Q: The target is a Bacteroidota secretion system C-terminal sorting domain-containing protein: MKTLNTATLTRSFLTALIFLSGIAKTSAQEQARINVLPALLMSFSAANNNSAGELDWTMENQTSCKWFVIERSANANGFDSIGVVLGTNNTHSTDYSFTDNHLLSGNNYYRLRQVDMDGVSKYSKIVCVYNANIAVAEKKMQLYPNPAIATLNYTLNSPAASHATVMVYTMSGVLVIAQQQQLATGVNQQSLAISNLKSGNYFLKVVSQNGTQYDQSFVKL

The starting design is a 92-residue minibinder: MEEKEKIEERLEIIKEIYEMLENVKEKEDFVPIFQKLYELYDEMSPELQKKYSELFDIFLSEEGDVPEVKKKVKEFLKELDEEFEEKIKEEK

Predicted starting complex, target first:
Amino acid sequence: MKTLNTATLTRSFLTALIFLSGIAKTSAQEQARINVLPALLMSFSAANNNSAGELDWTMENQTSCKWFVIERSANANGFDSIGVVLGTNNTHSTDYSFTDNHLLSGNNYYRLRQVDMDGVSKYSKIVCVYNANIAVAEKKMQLYPNPAIATLNYTLNSPAASHATVMVYTMSGVLVIAQQQQLATGVNQQSLAISNLKSGNYFLKVVSQNGTQYDQSFVKL
Amino acid sequence: MEEKEKIEERLEIIKEIYEMLENVKEKEDFVPIFQKLYELYDEMSPELQKKYSELFDIFLSEEGDVPEVKKKVKEFLKELDEEFEEKIKEEK
Repeated sequence: MKTLNTATLTRSFLTALIFLSGIAKTSAQEQARINVLPALLMSFSAANNNSAGELDWTMENQTSCKWFVIERSANANGFDSIGVVLGTNNTHSTDYSFTDNHLLSGNNYYRLRQVDMDGVSKYSKIVCVYNANIAVAEKKMQLYPNPAIATLNYTLNSPAASHATVMVYTMSGVLVIAQQQQLATGVNQQSLAISNLKSGNYFLKVVSQNGTQYDQSFVKL
Repeated sequence: MEEKEKIEERLEIIKEIYEMLENVKEKEDFVPIFQKLYELYDEMSPELQKKYSELFDIFLSEEGDVPEVKKKVKEFLKELDEEFEEKIKEEK
């Protein structure tokens, strides 16, 4: 047999009175506001984790989201679309993620473009991830012809407009050419006069002020 | 030796993408296809990387309906396949 005390009965009485008053005042207006709440981006962040950009965001009140386009920029001015994550039309809090395994050297600015089913887009705030890993960028430079005689052409992809130093080393590490180069954002194609080099194996290194480094070897005939 | 095995693995990924492409019915079905193409992004030449970005933008556009995007993905895969095949020949 359970015992009841005066404190329990008093709390029940007061709760009942407050409850009745609250219901009469708020029911219709509160329901109307809840029914029209917009989809909300509750958080958006990015981090560099082991040379990968890990993007995380949380949404609430989604009713018509088609997808999120992940956009990236070296300079926060011109954004490239690098991925798409499908939306869920879930009114509960929903977490999303995207991993960018192809970070640009230096600054990586990200934003989300949320696209609704009717095609209308909304942008998120911009977040930034810094990548100091120069070794990733060296895979982006191509040299031709190889072997080369008088002129060496190279193509590289720069994440930002930047000043760069162009250096050629012997296999033993002796610097034999040093020049300055202006890089544009995106694909750069440049030429280097090498006719005065002795025949042998060399490294071409390009180092930009934004921290990006490109390395490739070539053969001089 | 390791470079040849790596290139052959990339060609297998391309074959898998062709199979995924045949099952595309709606525009959203391209999402995993572009994700898988992006796994190969660093292995593409700068010229193909630019074409990849243009292709992705066509996919995102209103003008990129399913037949048009499917056609352009197939054209891109052919160029990518040819580029990887050339690398194998050069290593013999």

How does it sit?

A: Its second and third helices lie across the target's strands, covering target Trp67, Val69, Ile82, Val84 and Leu86 and reaching loop residue His102. All structures and outcomes here are computed, not measured.

Q: Binder Val31 touches target Trp67, Val84 and Leu86; binder Glu43 has no lasting contact. Which binds more strongly, V31I/E43D or the start?

A: The variant is predicted stronger and becomes the reference, the design that trials build on. Ile31 keeps the same partners, perhaps filling more space, and binder Asp57 gains a hydrogen bond to target Ser81. Neither mutation is tested alone.

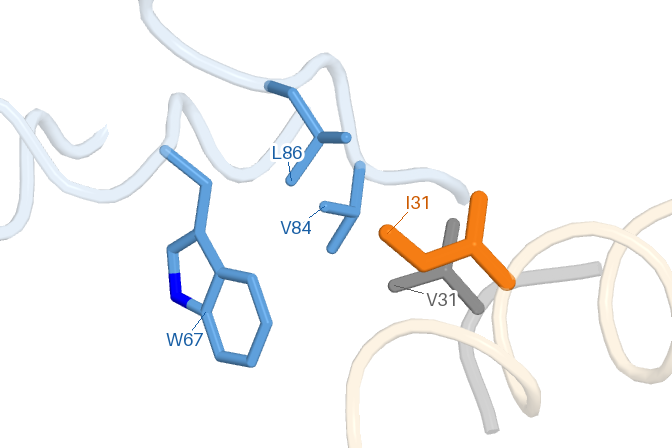
V31I, old side chain gray and new orange, with target Trp67, Val84 and Leu86 in blue. Throughout, dashed lines are the polar contacts of just the one model drawn; some don't hold up in repeat predictions, and the text doesn't count them.

Q: Binder Glu28 grazes target Lys66, Trp67 and Leu86, while binder Phe56 lies along target Ser81 to Val84. Would E28K/F56R be preferred?

A: No, the reference is predicted to bind far better. The variant has no reliable placement, possibly because arginine brings charge onto a covered strand.

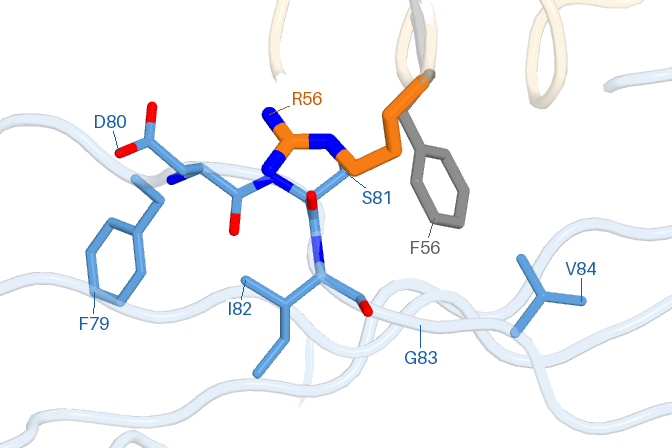
F56R, overlaid on the reference pose, with target Phe79 to Val84.

Q: Binder Glu39 brushes target His102. Should E39D increase affinity?

A: No change is expected, so the reference stays. The shorter acid remains just as peripheral.

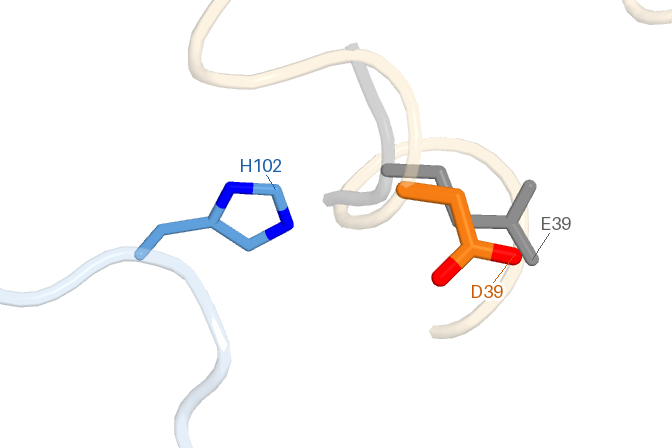
E39D with target His102.

Q: Binder Leu60 rests on target Trp67 and Val69; binder Lys92 has no regular partner. Weaker or stronger with L60V/K92Q?

A: Much stronger in prediction, and both carry forward. Val60 keeps those partners while the binder shifts, bringing its Lys27 near target Lys66. A smaller side chain may let the helix settle better, though its effect isn't isolated.

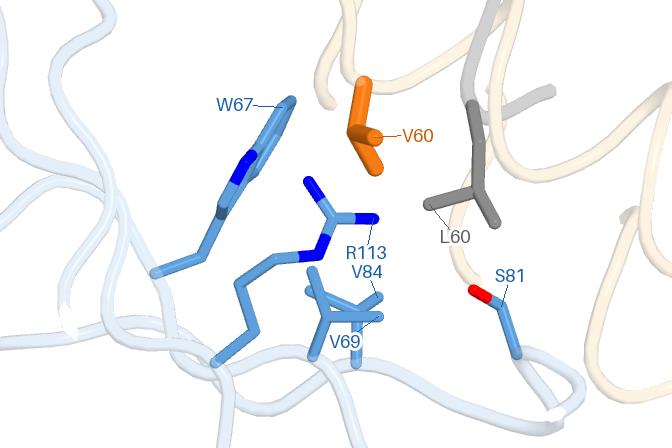
L60V with target Trp67, Val69 and Val84.

Q: Binder Lys27 now neighbours that like charge, and Glu39 still skims target His102. Which way would K27R/E39Y move binding?

A: Sharply downward in prediction, with no dependable pose. Arginine retains the possible repulsion and tyrosine adds bulk; either could contribute.

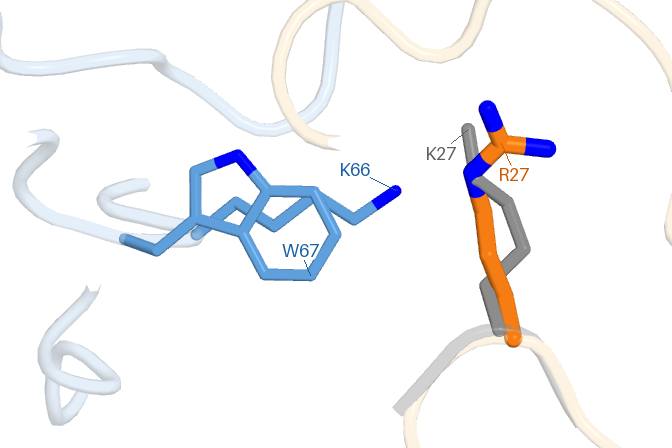
K27R, overlaid on the reference pose, with target Lys66 and Trp67.

Q: Binder Ser53 meets target Asp80 and hydrogen-bonds to Ser81's backbone; binder Val60 contacts target Trp67 and Val69. How does S53L/V60M rate?

A: Very harmful, the prediction suggests, leaving placement uncertain. Leucine lacks serine's hydroxyl, and methionine may crowd the interface.

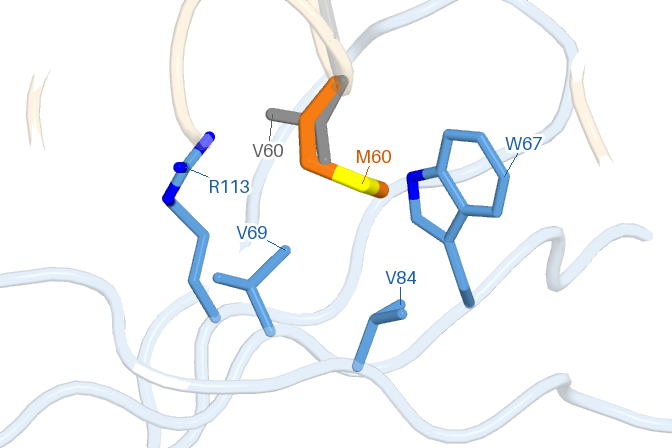
V60M, overlaid on the reference pose, with target Trp67 and Val69.

Q: Binder Asp42 hydrogen-bonds to target His102, and binder Tyr52 to target Ile82's backbone. How does D42I/Y52I rank?

A: The reference is predicted far stronger. No convincing pose emerges, plausibly because isoleucine side chains can supply neither bond.

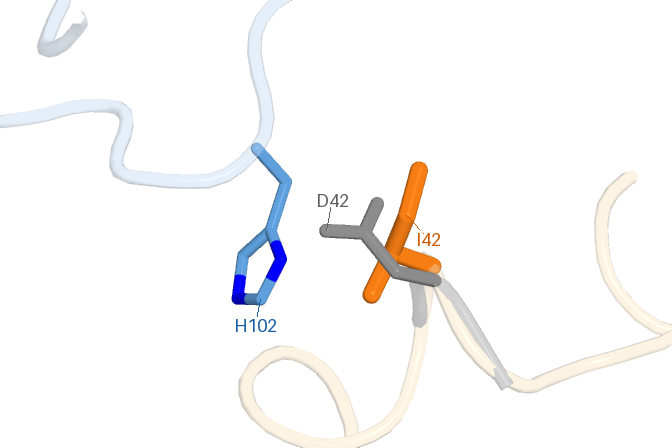
D42I, overlaid on the reference pose, with target His102.

Q: Binder Ile31 sits against target Val84 and Leu86. Would I31E be preferred?

A: Yes, it is predicted to bind better and becomes the reference. Glu31 retains target Leu86, binder Tyr52 gains packing against target Ile82, and binder Lys27 leaves target Lys66. Other contacts lapse, but the overall rearrangement may explain the gain.

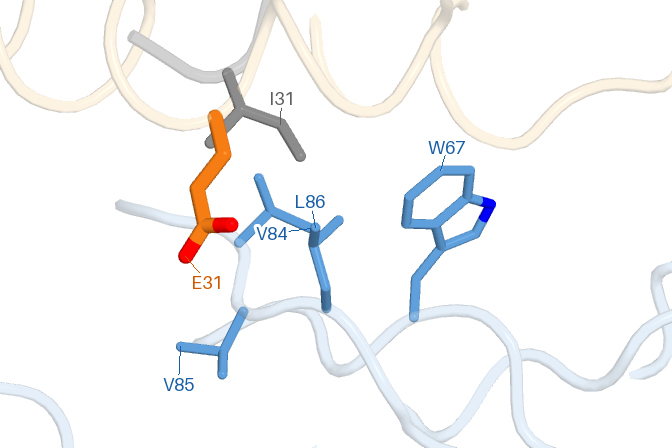
I31E with target Trp67, Val84, Val85 and Leu86.

Q: Binder Phe59 leans on target Trp67 and Val84. Should F59L raise affinity?

A: Yes, an increase is expected, and it is kept. Leu59 holds both partners, while binder Glu28 gains a salt bridge to target Lys66 and binder Glu31 a hydrogen bond to target Leu86's backbone. Less bulk may permit a closer fit.

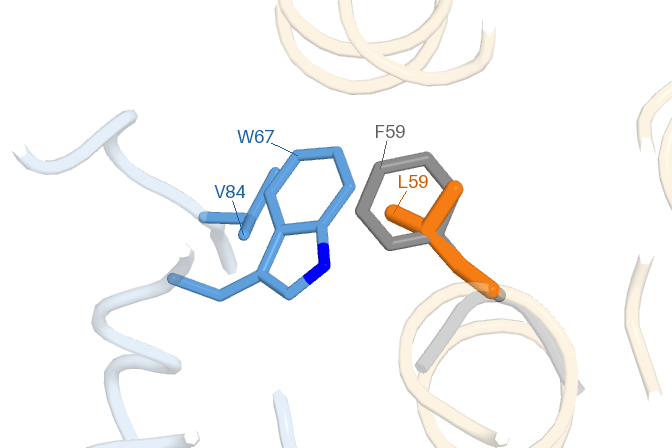
F59L with target Trp67 and Val84.

Q: Besides making that bond, binder Glu31 lies along target Val84 to Leu86. Weaker or stronger with E31D?

A: Much weaker, as modelled. Asp31 only grazes target Val84, perhaps leaving a charge beside nonpolar surface without the reach to hydrogen-bond.

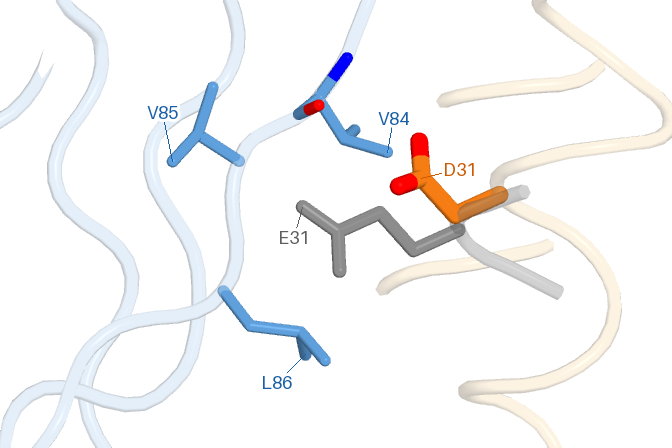
E31D with target Val84, Val85 and Leu86.

Q: Binder Glu28 pairs with target Lys66 and touches Leu86. Where would E28R move binding?

A: Predicted binding stays put, as does the reference. Arg28 still touches target Leu86 but loses the salt bridge, which seems dispensable.

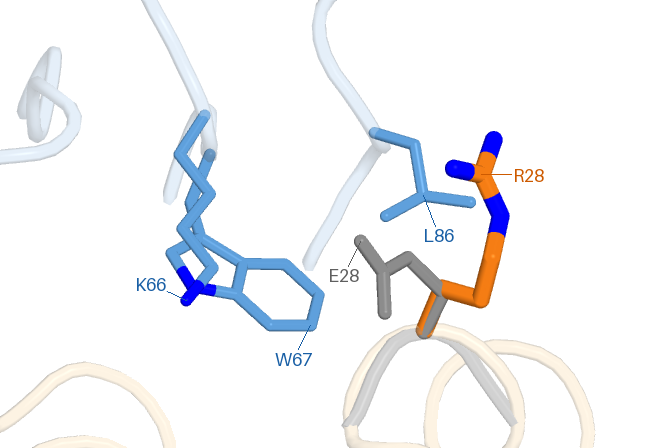
E28R with target Lys66, Trp67 and Leu86.

Q: Binder Glu31 spans target Val84 to Leu86; binder Pro46 lacks a stable contact. How would you rate E31V/P46L?

A: Neutral, by prediction, so neither is kept. Val31 contacts target Val84 and Leu86; nonpolar packing may offset the lost hydrogen bond.

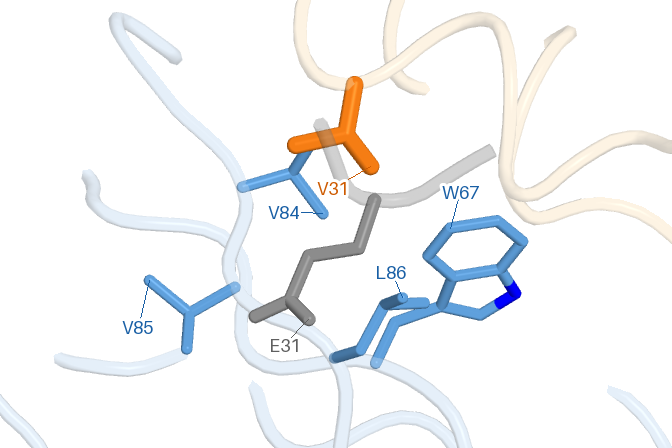
E31V with target Trp67, Val84, Val85 and Leu86.

Q: Binder Glu91 has no persistent target contact. Which binds more strongly, E91A or the reference?

A: They look equivalent in prediction, and the reference stands. Alanine likewise engages nothing.

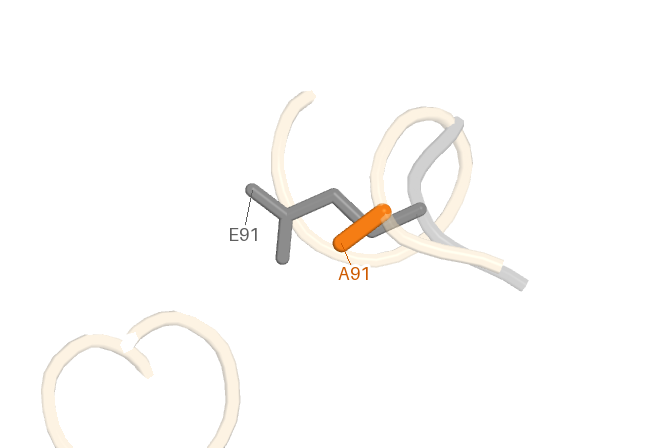
E91A, with no target residue near enough to draw.

Q: Binder Glu31 bonds to target Leu86's backbone, and binder Val60 now meets target Trp67 and Val115. Would E31F/V60I be preferred?

A: No, predicted binding is far worse. Phe31 covers target Trp67, Val84 and Leu86 without the bond, and Ile60 trades target Val115 for Val69. Their combined bulk may disturb the fit.

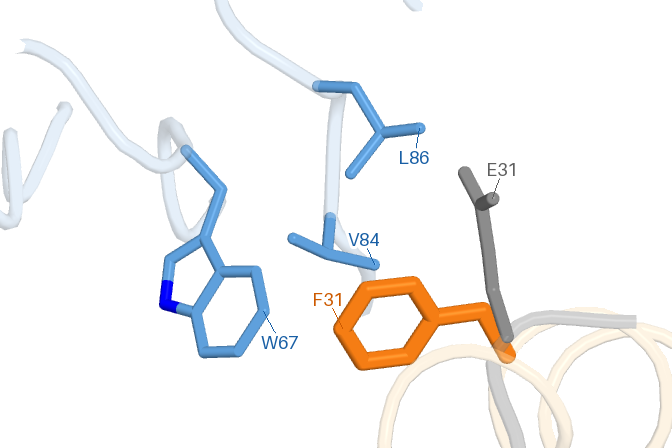
E31F, the reference overlaid on the new pose, with target Trp67, Val84 and Leu86.

Q: Binder Lys72 lacks a consistent target partner. Should K72L increase affinity?

A: No change is expected, and it isn't adopted. Leucine also stays off the interface.

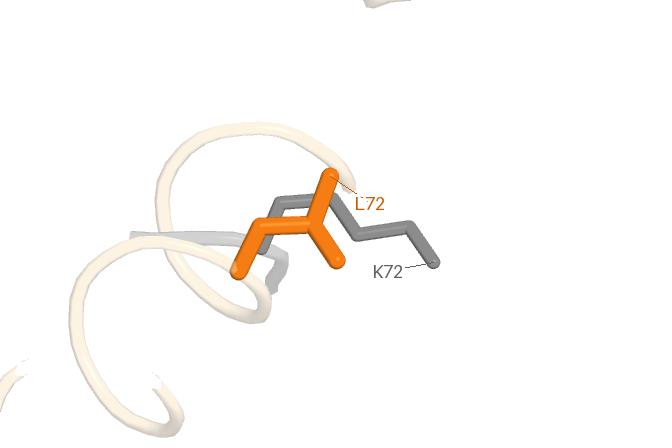
K72L, with no target residue near enough to draw.

Q: Binder Tyr38 hydrogen-bonds to target Arg72 and Asp100 amid Ile82, Phe98 and His102; binder Ser53 engages target Asp80 and Ser81. Weaker or stronger with Y38I/S53M?

A: Far weaker in prediction, without a trustworthy pose. Losing the broad ring, the small polar residue or both could be responsible.

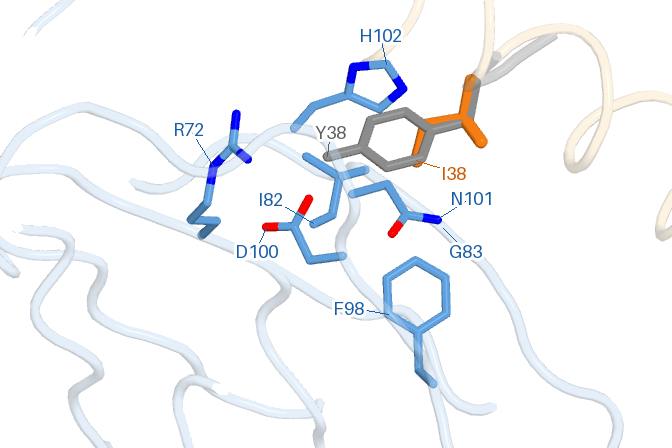
Y38I, overlaid on the reference pose, with target Arg72, Ile82, Phe98, Asp100 and His102.

Q: With binder Tyr38 in that site and Glu31 along target Val84 to Leu86, which way would E31T/Y38F move binding?

A: Neither way, as computed; the reference remains. Thr31 keeps only target Val84. Phe38 preserves the ring's packing without the bonds to target Arg72 and Asp100, suggesting the ring matters more than the hydroxyl.

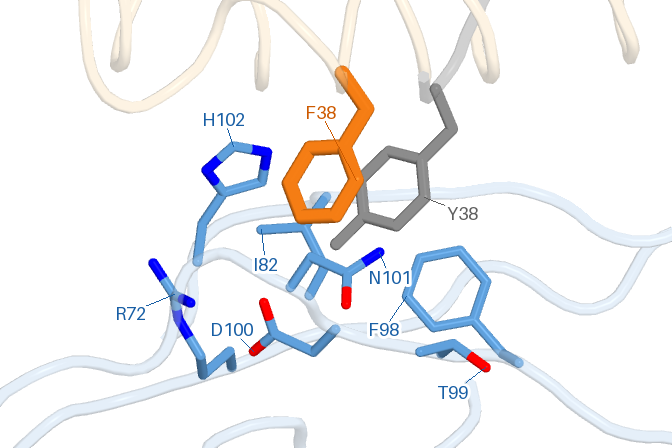
Y38F with target Arg72, Ile82, Phe98, Asp100 and His102.

Q: Binder Ser53 bonds to target Ser81's backbone; binder Phe56 covers target Val69 and Ser81 to Val84. How does S53N/F56L rate?

A: It is predicted neutral and isn't retained. Asn53 preserves the bond and Leu56 most of the packing, so similar chemistry apparently suffices.

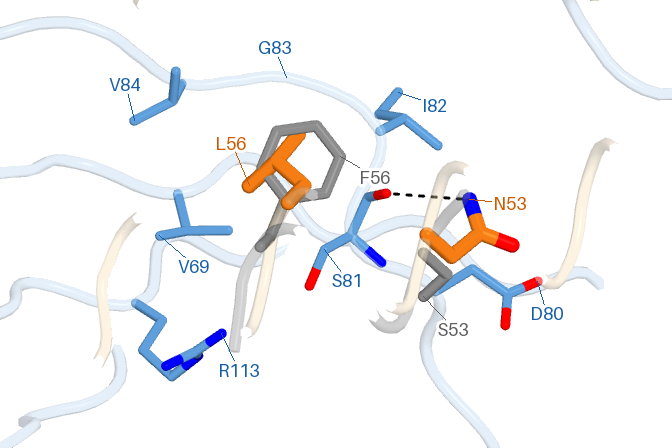
S53N/F56L with target Val69 and Asp80 to Val84.

Q: Which design comes out best overall?

A: The one carrying V31E/E43D/F59L/L60V/K92Q, confidently placed and predicted to bind far better than the start: MEEKEKIEERLEIIKEIYEMLENVKEKEDFEPIFQKLYELYDDMSPELQKKYSELFDILVSEEGDVPEVKKKVKEFLKELDEEFEEKIKEEQ

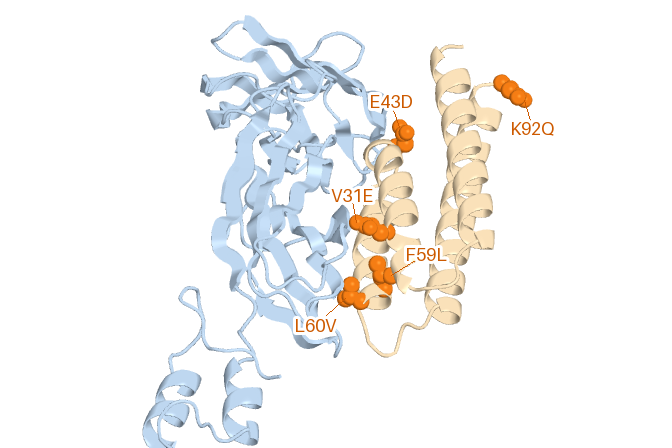
The final complex, target pale blue and binder pale orange, with side chains changed from the start as orange spheres.

Q: What does this target want from a binder?

A: The predictions favor an aromatic ring at binder position 38, against target Ile82 and Phe98, and nonpolar side chains across the strands: phenylalanine or leucine at binder 56, with leucine at 59 and valine at 60 beside target Trp67. Around these they favor hydrogen bonding from binder Asp42, Tyr52 and serine or asparagine at 53, though that evidence comes from paired mutations. Glutamate suits binder 31, with valine and threonine comparable in the pairs tried.

They disfavor aspartate at binder 31 and, less separably, added bulk at 31 and 60, charge at 56, and nonpolar replacements at 42, 52 and 53.